The target is a bacterial STAS domain-containing protein.

Target sequence: MENKNFTLNFKTSGTVTIVEFSGYLAAGVTERLVPEVESRLVQGCRNFLFDFRGVTMLESAAVAGILSTTEKIVDERQGYLAFCNLNDVSQRVLEMVGVFLYAGCFDTAEEAIAEMTD

Starting binder: EEPFTLEEVAEEIAKAFSDFGFTRKEEKEVYRIFFRLVRAGKISEDMSYDEFLELVREYASKLGLDDLDEEQRKNYAPVMMFMSRMYFERRRR

Folding the sequences together gives this model.
Amino acid sequence: MENKNFTLNFKTSGTVTIVEFSGYLAAGVTERLVPEVESRLVQGCRNFLFDFRGVTMLESAAVAGILSTTEKIVDERQGYLAFCNLNDVSQRVLEMVGVFLYAGCFDTAEEAIAEMTD
Amino acid sequence: EEPFTLEEVAEEIAKAFSDFGFTRKEEKEVYRIFFRLVRAGKISEDMSYDEFLELVREYASKLGLDDLDEEQRKNYAPVMMFMSRMYFERRRR
């Protein structure tokens, strides 16, 4: 069976909370991502960047968690979310579930951070 | 009676891209421009086609996409109008 290990690393650049995704994103992503994002939302963070540079695989269960988290940030808490460093497959998957009606998509973290801090 | 799901919204956007003959680059540009318009607070549900055309021109220039020609702008606007309608309809809940 395939390796399904992933990491999430949370850091800050100015007012932007950056979530660095890495590895094989499967069902366990939701259990980690949702509470950590909710914690930052409670603390008042409202600008999130999901950086996919290290992502090797994106399963549908992870996509569901990412979509749920997108709705929580944008709809419930009136925040902003962008993605960066998406490969073409991941970008098309996220497009098909409608994430980009709410969230932005940029080539690099620097580009996204510049847009979100303007 | 029931609002579009996000997946249904995405399907309609993809159909529009196909119908207008968008390249993959143009599809990505539409999403990027729309995000910026939302963040800037420049869209409303009842904006006219001509108003969207002007916004596309303004924000494409700010993004350094000055090579976007008038025909491309005319094709981007109706897609963004649909996106704007869906954006506001879903947020009213």
């Amino acid at each position: 069976m395939e390796n399904k290990n992933f990491t999430l690393n949370f850091k800050t650049s100015g007012t932007v909370t950056i979530v660095e995704f890495s590895g094989y994103l499967a069902a366990g992503v939701t259990e980690r991502l949702v509470p950590e994002v909710e914690s930052r939302l409670v603390q008042g963070c409202r600008n999130f960047l999901f950086d996919f540079r290290g992502v090797t695989m994106l399963e549908s269960a992870a996509v569901a968690g990412i979509l749920s988290t997108t709705e929580k940030i944008v709809d419930e808490r009136q925040g902003y979310l962008a993605f960066c460093n998406l490969n073409d497959v991941s970008q098309r998957v996220l497009e098909m579930v409608g994430v980009f009606l709410y969230a932005g998509c940029f080539d690099t973290a620097e580009e996204a951070i510049a847009e979100m801090t303007d | 009676e029931e609002p579009f799901t996000l997946e249904e919204v995405a399907e309609e956007i993809a159909k529009a891209f196909s119908d207008f003959g968008f390249t993959r680059k143009e599809e990505k540009e539409v999403y990027r421009i729309f995000f910026r318009l939302v963040r800037a607070g420049k869209i409303s549900e009842d904006m006219s086609y001509d108003e969207f055309l002007e916004l596309v021109r303004e924000y494409a220039s700010k993004l350094g996409l000055d090579d976007l020609d008038e025909e491309q702008r005319k094709n981007y606007a109706p897609v963004m109008m649909f996106m704007s309608r869906m954006y506001f309809e879903r947020r009213r809940r």

Every structure and outcome here is a computed prediction, and no affinity has been measured.

How would histidine in place of the binder's Arg24, leucine in place of Arg32 and tyrosine in place of Phe35 change engagement with the target? They weaken predicted engagement, so the starting binder remains the parent sequence, the design to beat. His24 trades a salt bridge to target Glu95 for a hydrogen bond. Leu32 rests on target Phe106, giving up arginine's bonds to Glu111 and the Cys105 backbone, while Tyr35 keeps phenylalanine's contacts. The lost charge pairs may explain the decline.

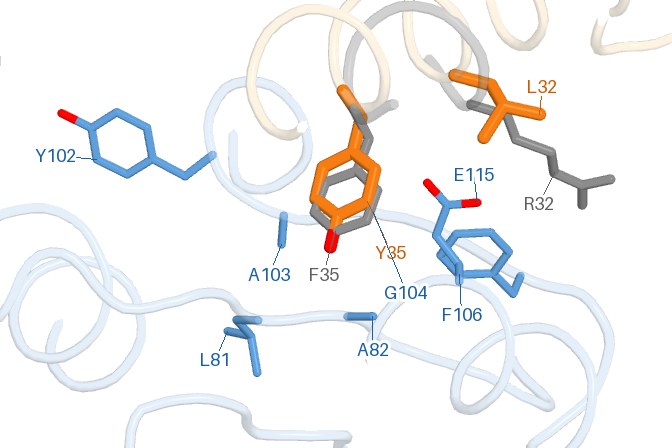
Tyrosine in place of Phe35 and leucine in place of Arg32 near target Gly104 and Phe106, with old side chains gray, new ones orange and target residues blue. Dashes in these pictures mark polar contacts in a single prediction; the discussion ignores those that don't recur across predictions.

What is the verdict on valine in place of Leu6, methionine in place of Arg32 and glutamine in place of Arg91: tighter, looser or the same? Much looser, by prediction. In the binder's first helix, Leu6 lies against target Leu101 and Tyr102; the shorter valine meets Gly98 instead. Met32 forfeits the salt bridge, and Gln91 loses arginine's hydrogen bonds to target Val74 and Gln78.

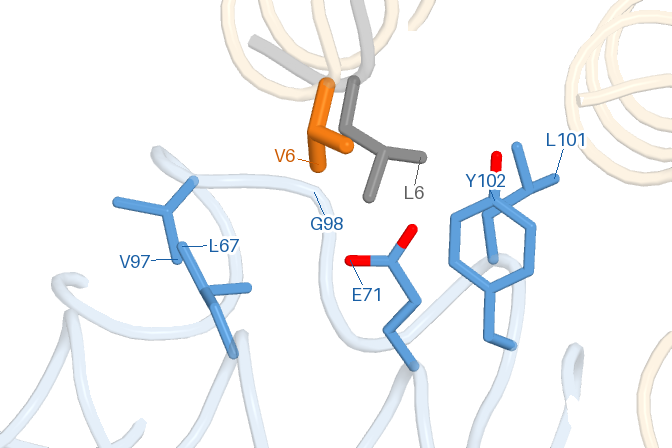
Valine in place of Leu6, with target Gly98, Leu101 and Tyr102.

With arginine in place of Lys28 and lysine in place of Ala40, would the complex be more or less stable? About equally stable in the model, so neither edit is kept. Arg28 adds a hydrogen bond to target Gln91 and a salt bridge to Asp107, and Lys40 reaches the backbone of target Asp118. The binder's Tyr87 and Arg90 lose contacts, perhaps offsetting those gains.

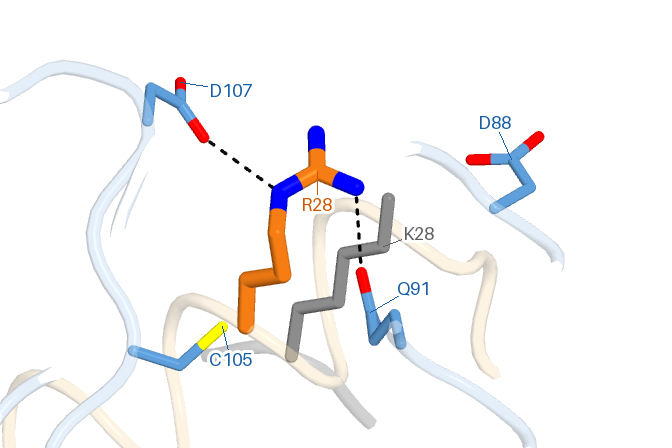
Arginine in place of Lys28, with target Gln91, Cys105 and Asp107.

Do aspartate in place of Arg24 and tyrosine in place of Arg32 improve recognition of the target? No, predicted recognition worsens. Asp24 makes no lasting contact, and Tyr32 leans on target Phe106. The binder's second helix thus loses its salt bridges to target Glu95 and Glu111, which neither replacement can form.

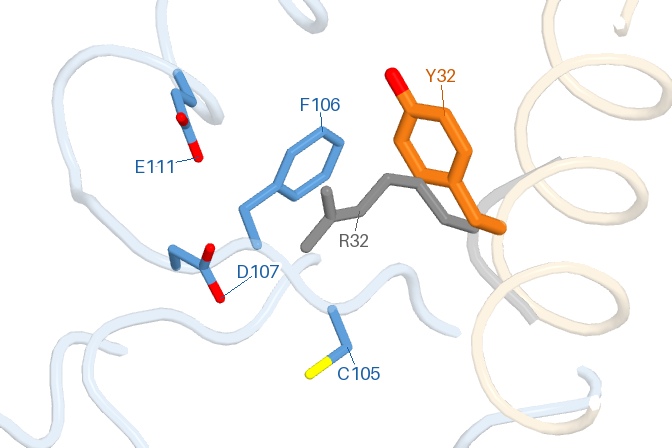
Tyrosine in place of Arg32, with target Phe106 and Glu111.

What would isoleucine in place of Leu6 and tyrosine in place of Lys28 do to engagement? They are predicted to weaken it greatly. The parent sequence touches target Leu101, Tyr102 and Gln91 through these positions, but this variant has no reliable placement, so contacts cannot explain the result.

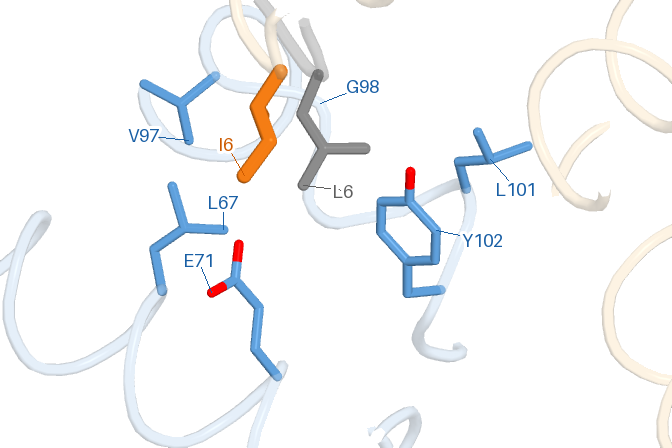
Isoleucine in place of Leu6, with target Leu101 and Tyr102.

Is binding tighter, looser or the same with histidine in place of Arg32, valine in place of Phe35 and glutamine in place of Arg36? Far looser, the prediction says, and the binder's position is uncertain. The edits remove salt bridges to target Glu111 and Glu115, along with the ring covering target Ala103, Gly104 and Phe106. That is plausibly too much for one helix to lose.

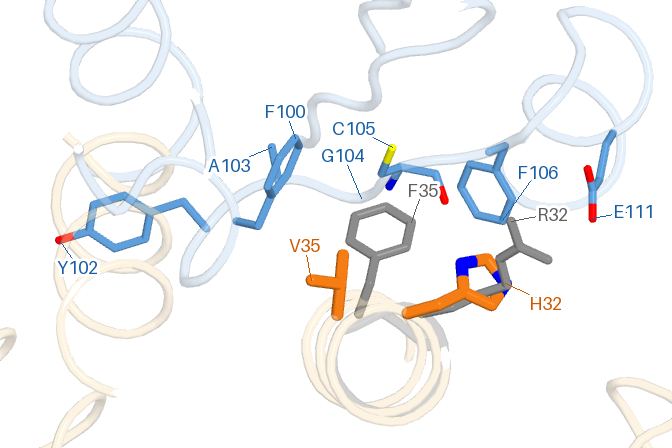
Valine in place of Phe35 and histidine in place of Arg32, laid onto the earlier pose near target Gly104, Phe106 and Glu111.

Would valine in place of Tyr31, tyrosine in place of Met83 and leucine in place of Arg90 make the complex more or less stable? Much less stable, as modelled, and the binder sits differently. Val31 loses target Phe100. In the fourth helix, Met83's contact with target Leu101 and Arg90's bonds to Glu71 and Tyr102 disappear, as both replacements settle on target Met96.

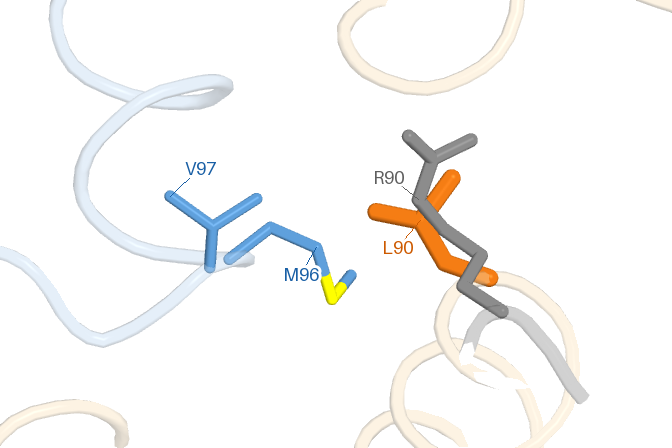
Leucine in place of Arg90 near target Met96 and Val97, with the old binder laid onto the new pose.

Does recognition improve with histidine in place of Arg24, tyrosine in place of Lys28 and valine in place of Phe35? No, it is predicted to worsen sharply. The old residues meet target Glu95, Gln91 and Phe106, respectively; the new ones cannot be placed with confidence. Tyr28 and Val35 have each accompanied this uncertainty before, but never as lone edits.

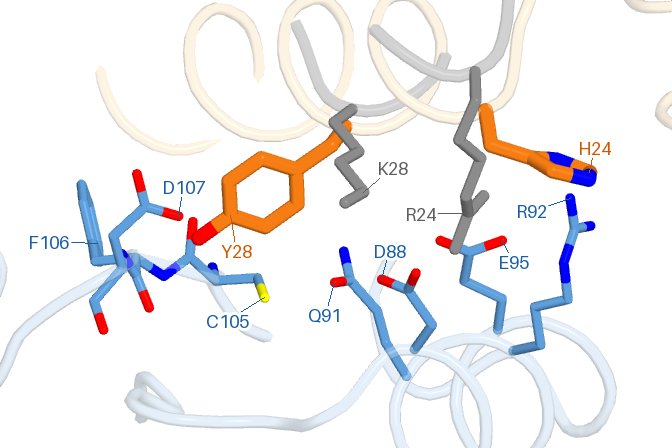
Histidine in place of Arg24 and tyrosine in place of Lys28, laid onto the earlier pose near target Gln91, Arg92 and Glu95.

How would phenylalanine in place of Leu6, aspartate in place of Glu7 and leucine in place of Met83 alter engagement? They greatly weaken it in the prediction, leaving no dependable arrangement to inspect. Glu7 only grazes the target, whereas Leu6 and Met83 both press on target Leu101, so reshaping that hydrophobic contact is the likelier cause.

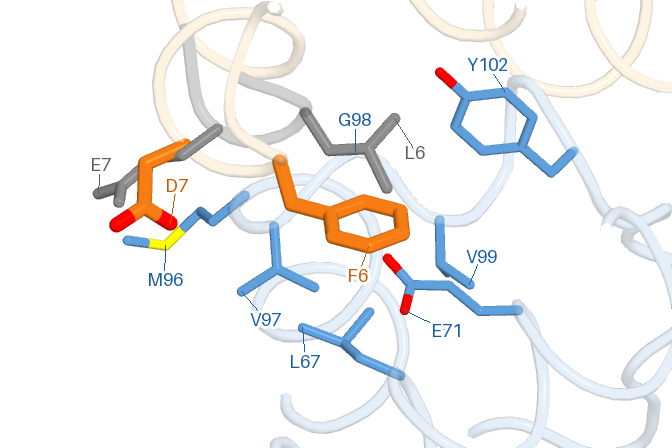
Phenylalanine in place of Leu6 and aspartate in place of Glu7, with target Met96, Val97 and Tyr102.

Tighter, looser or the same: what follows from glutamine in place of Arg24, tyrosine in place of Phe35 and phenylalanine in place of Met86? Looser predicted binding. Tyr35 keeps the ring's contacts and adds a hydrogen bond to the backbone of target Leu81. Position 86 only brushes target Leu101 either way. Gln24 loses the bridge to target Glu95 with little in return, the clearest cost.

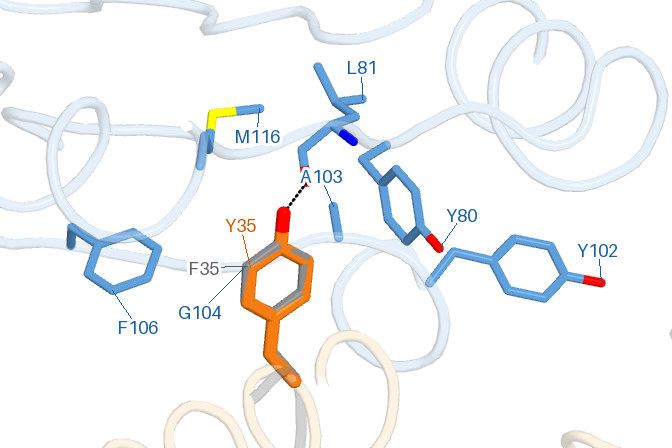
Tyrosine in place of Phe35, with target Leu81, Gly104 and Phe106.

Is the complex more or less stable with glutamine in place of Leu6 and tyrosine in place of Glu7? Far less stable, by computation. Gln6 hydrogen-bonds to the backbone of target Val97 but leaves Leu101, and Tyr7 stays peripheral. A polar amide seems a poor substitute for leucine on this hydrophobic patch.

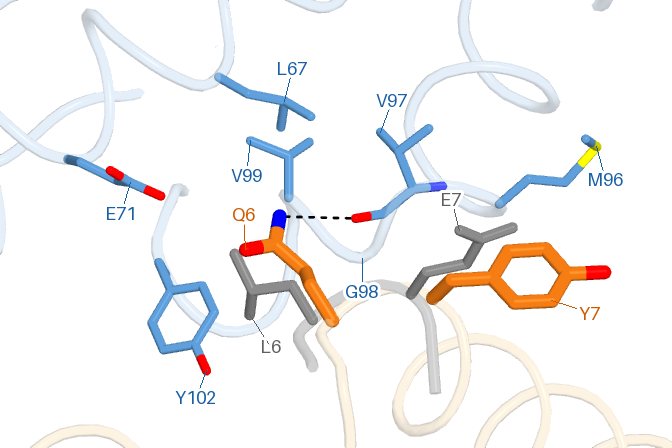
Glutamine in place of Leu6 and tyrosine in place of Glu7, with target Val97, Gly98 and Tyr102.

Do lysine in place of Arg24 and alanine in place of Arg90 give better recognition? No, modelled recognition is much worse. Lys24 keeps the charge yet hardly reaches target Glu95. Ala90 touches target Tyr102 but can neither hydrogen-bond to it nor pair with Glu71. New salt bridges elsewhere apparently do not compensate.

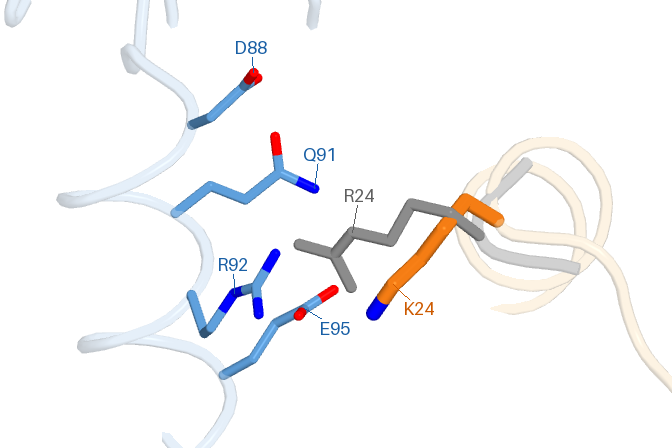
Lysine in place of Arg24, with target Arg92 and Glu95.

How would arginine in place of Val38, glutamine in place of Lys42 and alanine in place of Glu89 affect engagement? They strengthen predicted engagement, and this variant becomes the parent sequence. Val38 has no persistent contact, whereas the longer arginine lies against target Tyr102 and hydrogen-bonds to its backbone. Positions 42 and 89 stay clear of the target, making Arg38 the likeliest contributor, though it is not tested alone. The binder's Lys28 also gains a bridge to target Asp107.

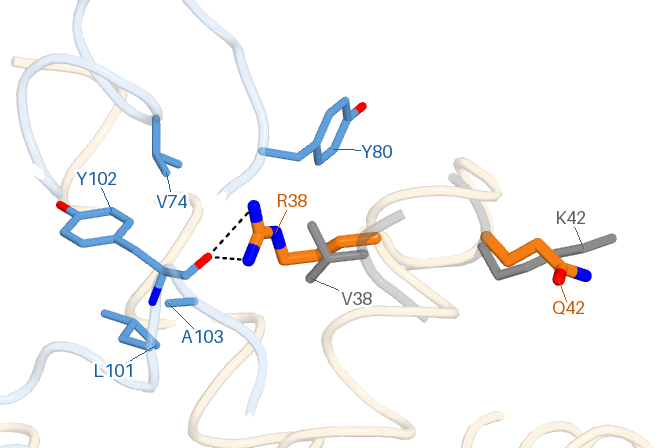
Arginine in place of Val38 and glutamine in place of Lys42, with target Leu101 and Tyr102.

What is the verdict on leucine in place of Glu27 and tyrosine in place of Leu63: tighter, looser or the same? Looser than the new parent sequence, by prediction. Leu27 replaces a like-charge encounter with target Glu95 by simple packing, and Tyr63 skims target Glu115. These contacts do not explain the decline, though the binder's Leu6 and Phe35 each lose a neighbor.

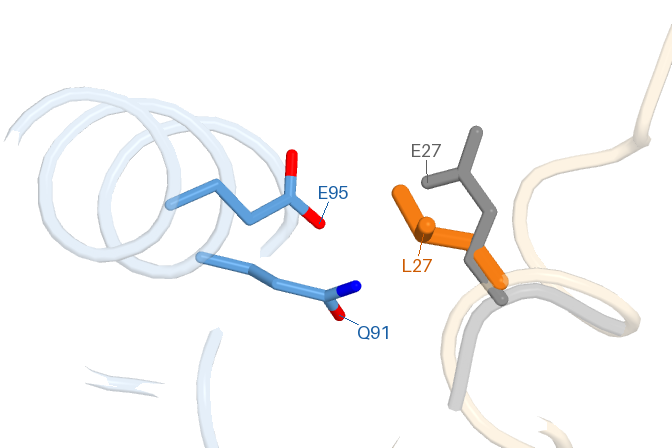
Leucine in place of Glu27, with target Gln91 and Glu95.

If glutamine in place of Glu27 and leucine in place of Arg38 went into the binder, would stability rise or fall? It is expected to fall. Gln27 removes the like charge near target Glu95 but makes no lasting contact. Leu38 only grazes target Leu101 and cannot form arginine's bond to the Tyr102 backbone, which supports a role for Arg38 without isolating it.

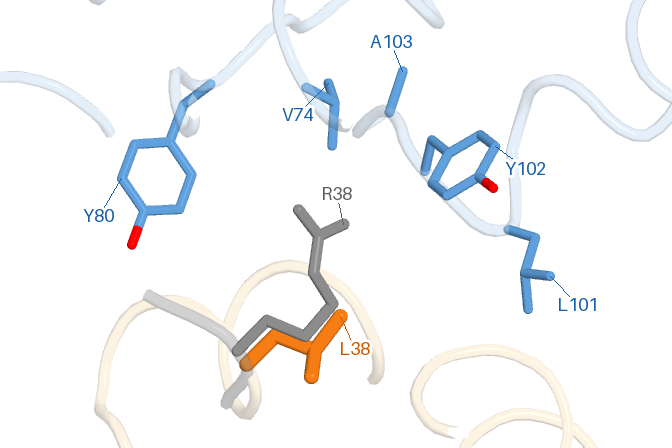
Leucine in place of Arg38, with target Leu101 and Tyr102.

Is recognition improved by valine in place of Leu6 and histidine in place of Tyr87? No, the model has it worsening greatly. Both original residues cover target Leu101 and Tyr102. Val6 sits against target Val97 and Gly98 instead, and His87 scarcely meets Leu101, so two binder helices seem to release the same patch.

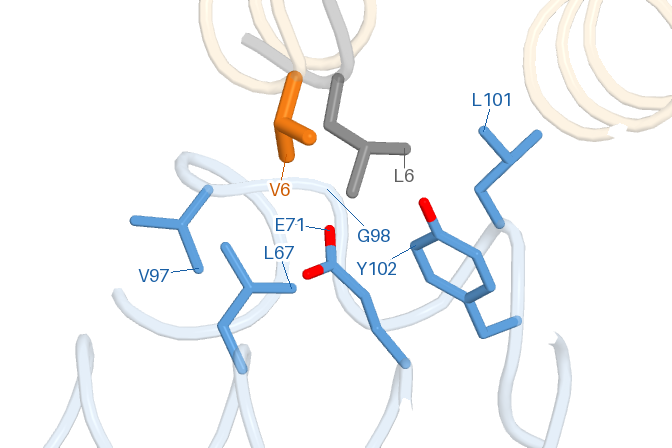
Valine in place of Leu6, with target Val97, Gly98, Leu101 and Tyr102.

What do tyrosine in place of Phe35 and tryptophan in place of Tyr87 do to engagement? They leave predicted engagement about the same, and the parent sequence stays. Tyr35 again bonds to the backbone of target Leu81, but loses Tyr80, Glu115 and Met116. Trp87 keeps target Tyr102 and exchanges Leu101 for Val74. Both positions appear to tolerate another large ring.

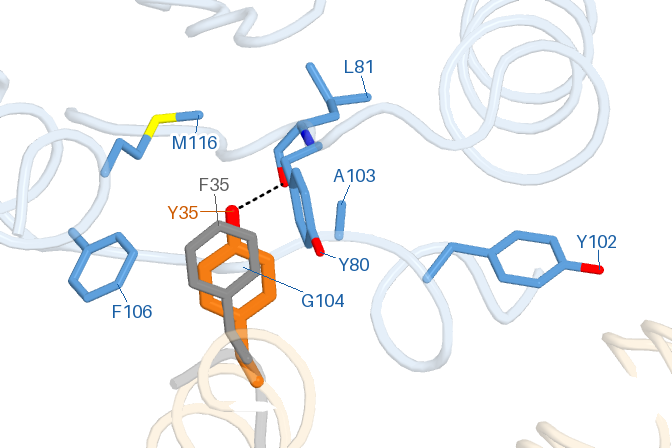
Tyrosine in place of Phe35, with target Tyr80, Leu81, Phe106 and Met116.

Is binding tighter, looser or the same with phenylalanine in place of Leu6, leucine in place of Ala10 and glycine in place of Arg90? Much looser, as computed. Phe6 retains only target Leu101, and the bulkier Leu10 shifts from target Met96 to Val97 and Gly98. Gly90 abandons the bonds to target Glu71 and Tyr102 and may also loosen its own helix.

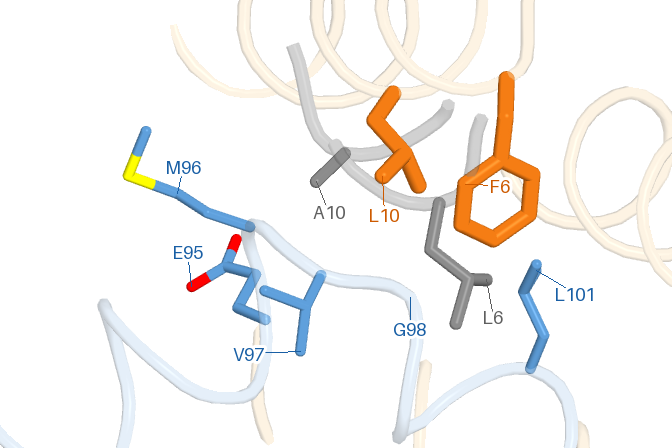
Phenylalanine in place of Leu6 and leucine in place of Ala10 near target Met96, Gly98 and Leu101, with the old binder laid onto the new pose.

Would leucine in place of Arg24 and arginine in place of Lys28 make the complex more or less stable? More stable in the prediction, and both edits are kept. Arg24 pairs with target Glu95 but sits beside the like-charged Arg92. Leu24 removes that repulsion, nestles against target Asp88, Gln91 and Arg92, and bonds to Gln91 through its backbone. Arg28 keeps lysine's contacts and adds its own hydrogen bond to target Gln91. Packing may be what the polar replacements at 24 lacked, though the two edits share the credit.

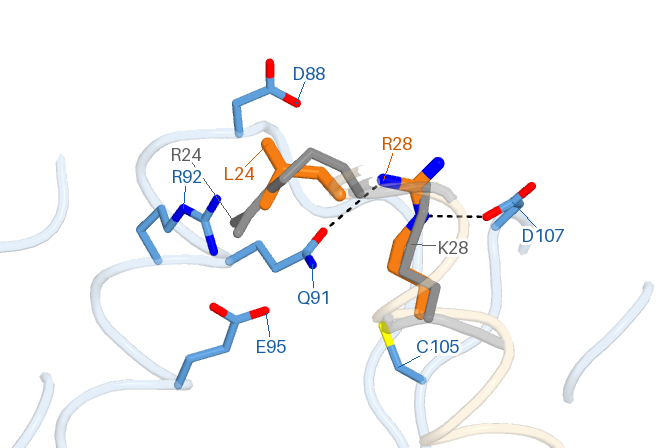
Leucine in place of Arg24 and arginine in place of Lys28, with target Asp88, Gln91, Arg92 and Asp107.

This variant is the best overall, with a confidently modelled interface and better predicted binding than the starting binder.

Final binder: EEPFTLEEVAEEIAKAFSDFGFTLKEEREVYRIFFRLRRAGQISEDMSYDEFLELVREYASKLGLDDLDEEQRKNYAPVMMFMSRMYFARRRR

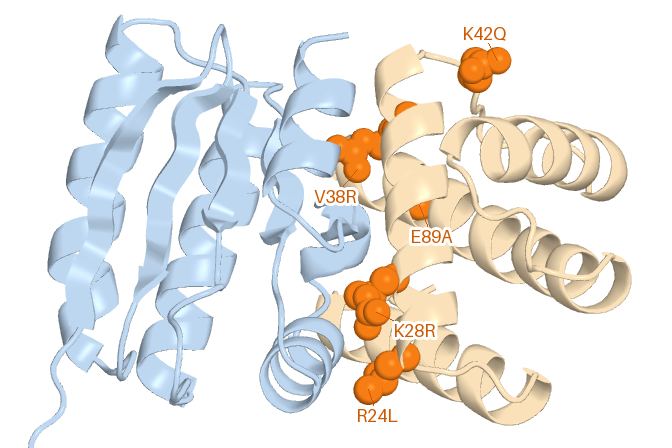
The final complex, with the target pale blue, the binder pale orange and side chains that differ from the start as orange spheres.

What, then, does this target want? The predictions favor hydrophobic cover for its Leu101 and Tyr102, supplied by the binder's Leu6, Met83 and a large aromatic at 87, with Arg38 and Arg90 adding hydrogen bonds. Along the binder's second helix, they favor leucine at 24, tyrosine at 31 against target Phe100, and a large ring at 35 over target Gly104 and Phe106. Binder arginines at 28, 32 and 36 suit the target's acidic Asp107, Glu111 and Glu115.

The predictions argue against replacing the binder's Leu6, Arg32 or Arg90, and against tyrosine at 28, valine at 35 or trading Arg24 for another polar residue. Every such variant fares worse, although each carries other edits too, so these cautions rest on recurring patterns.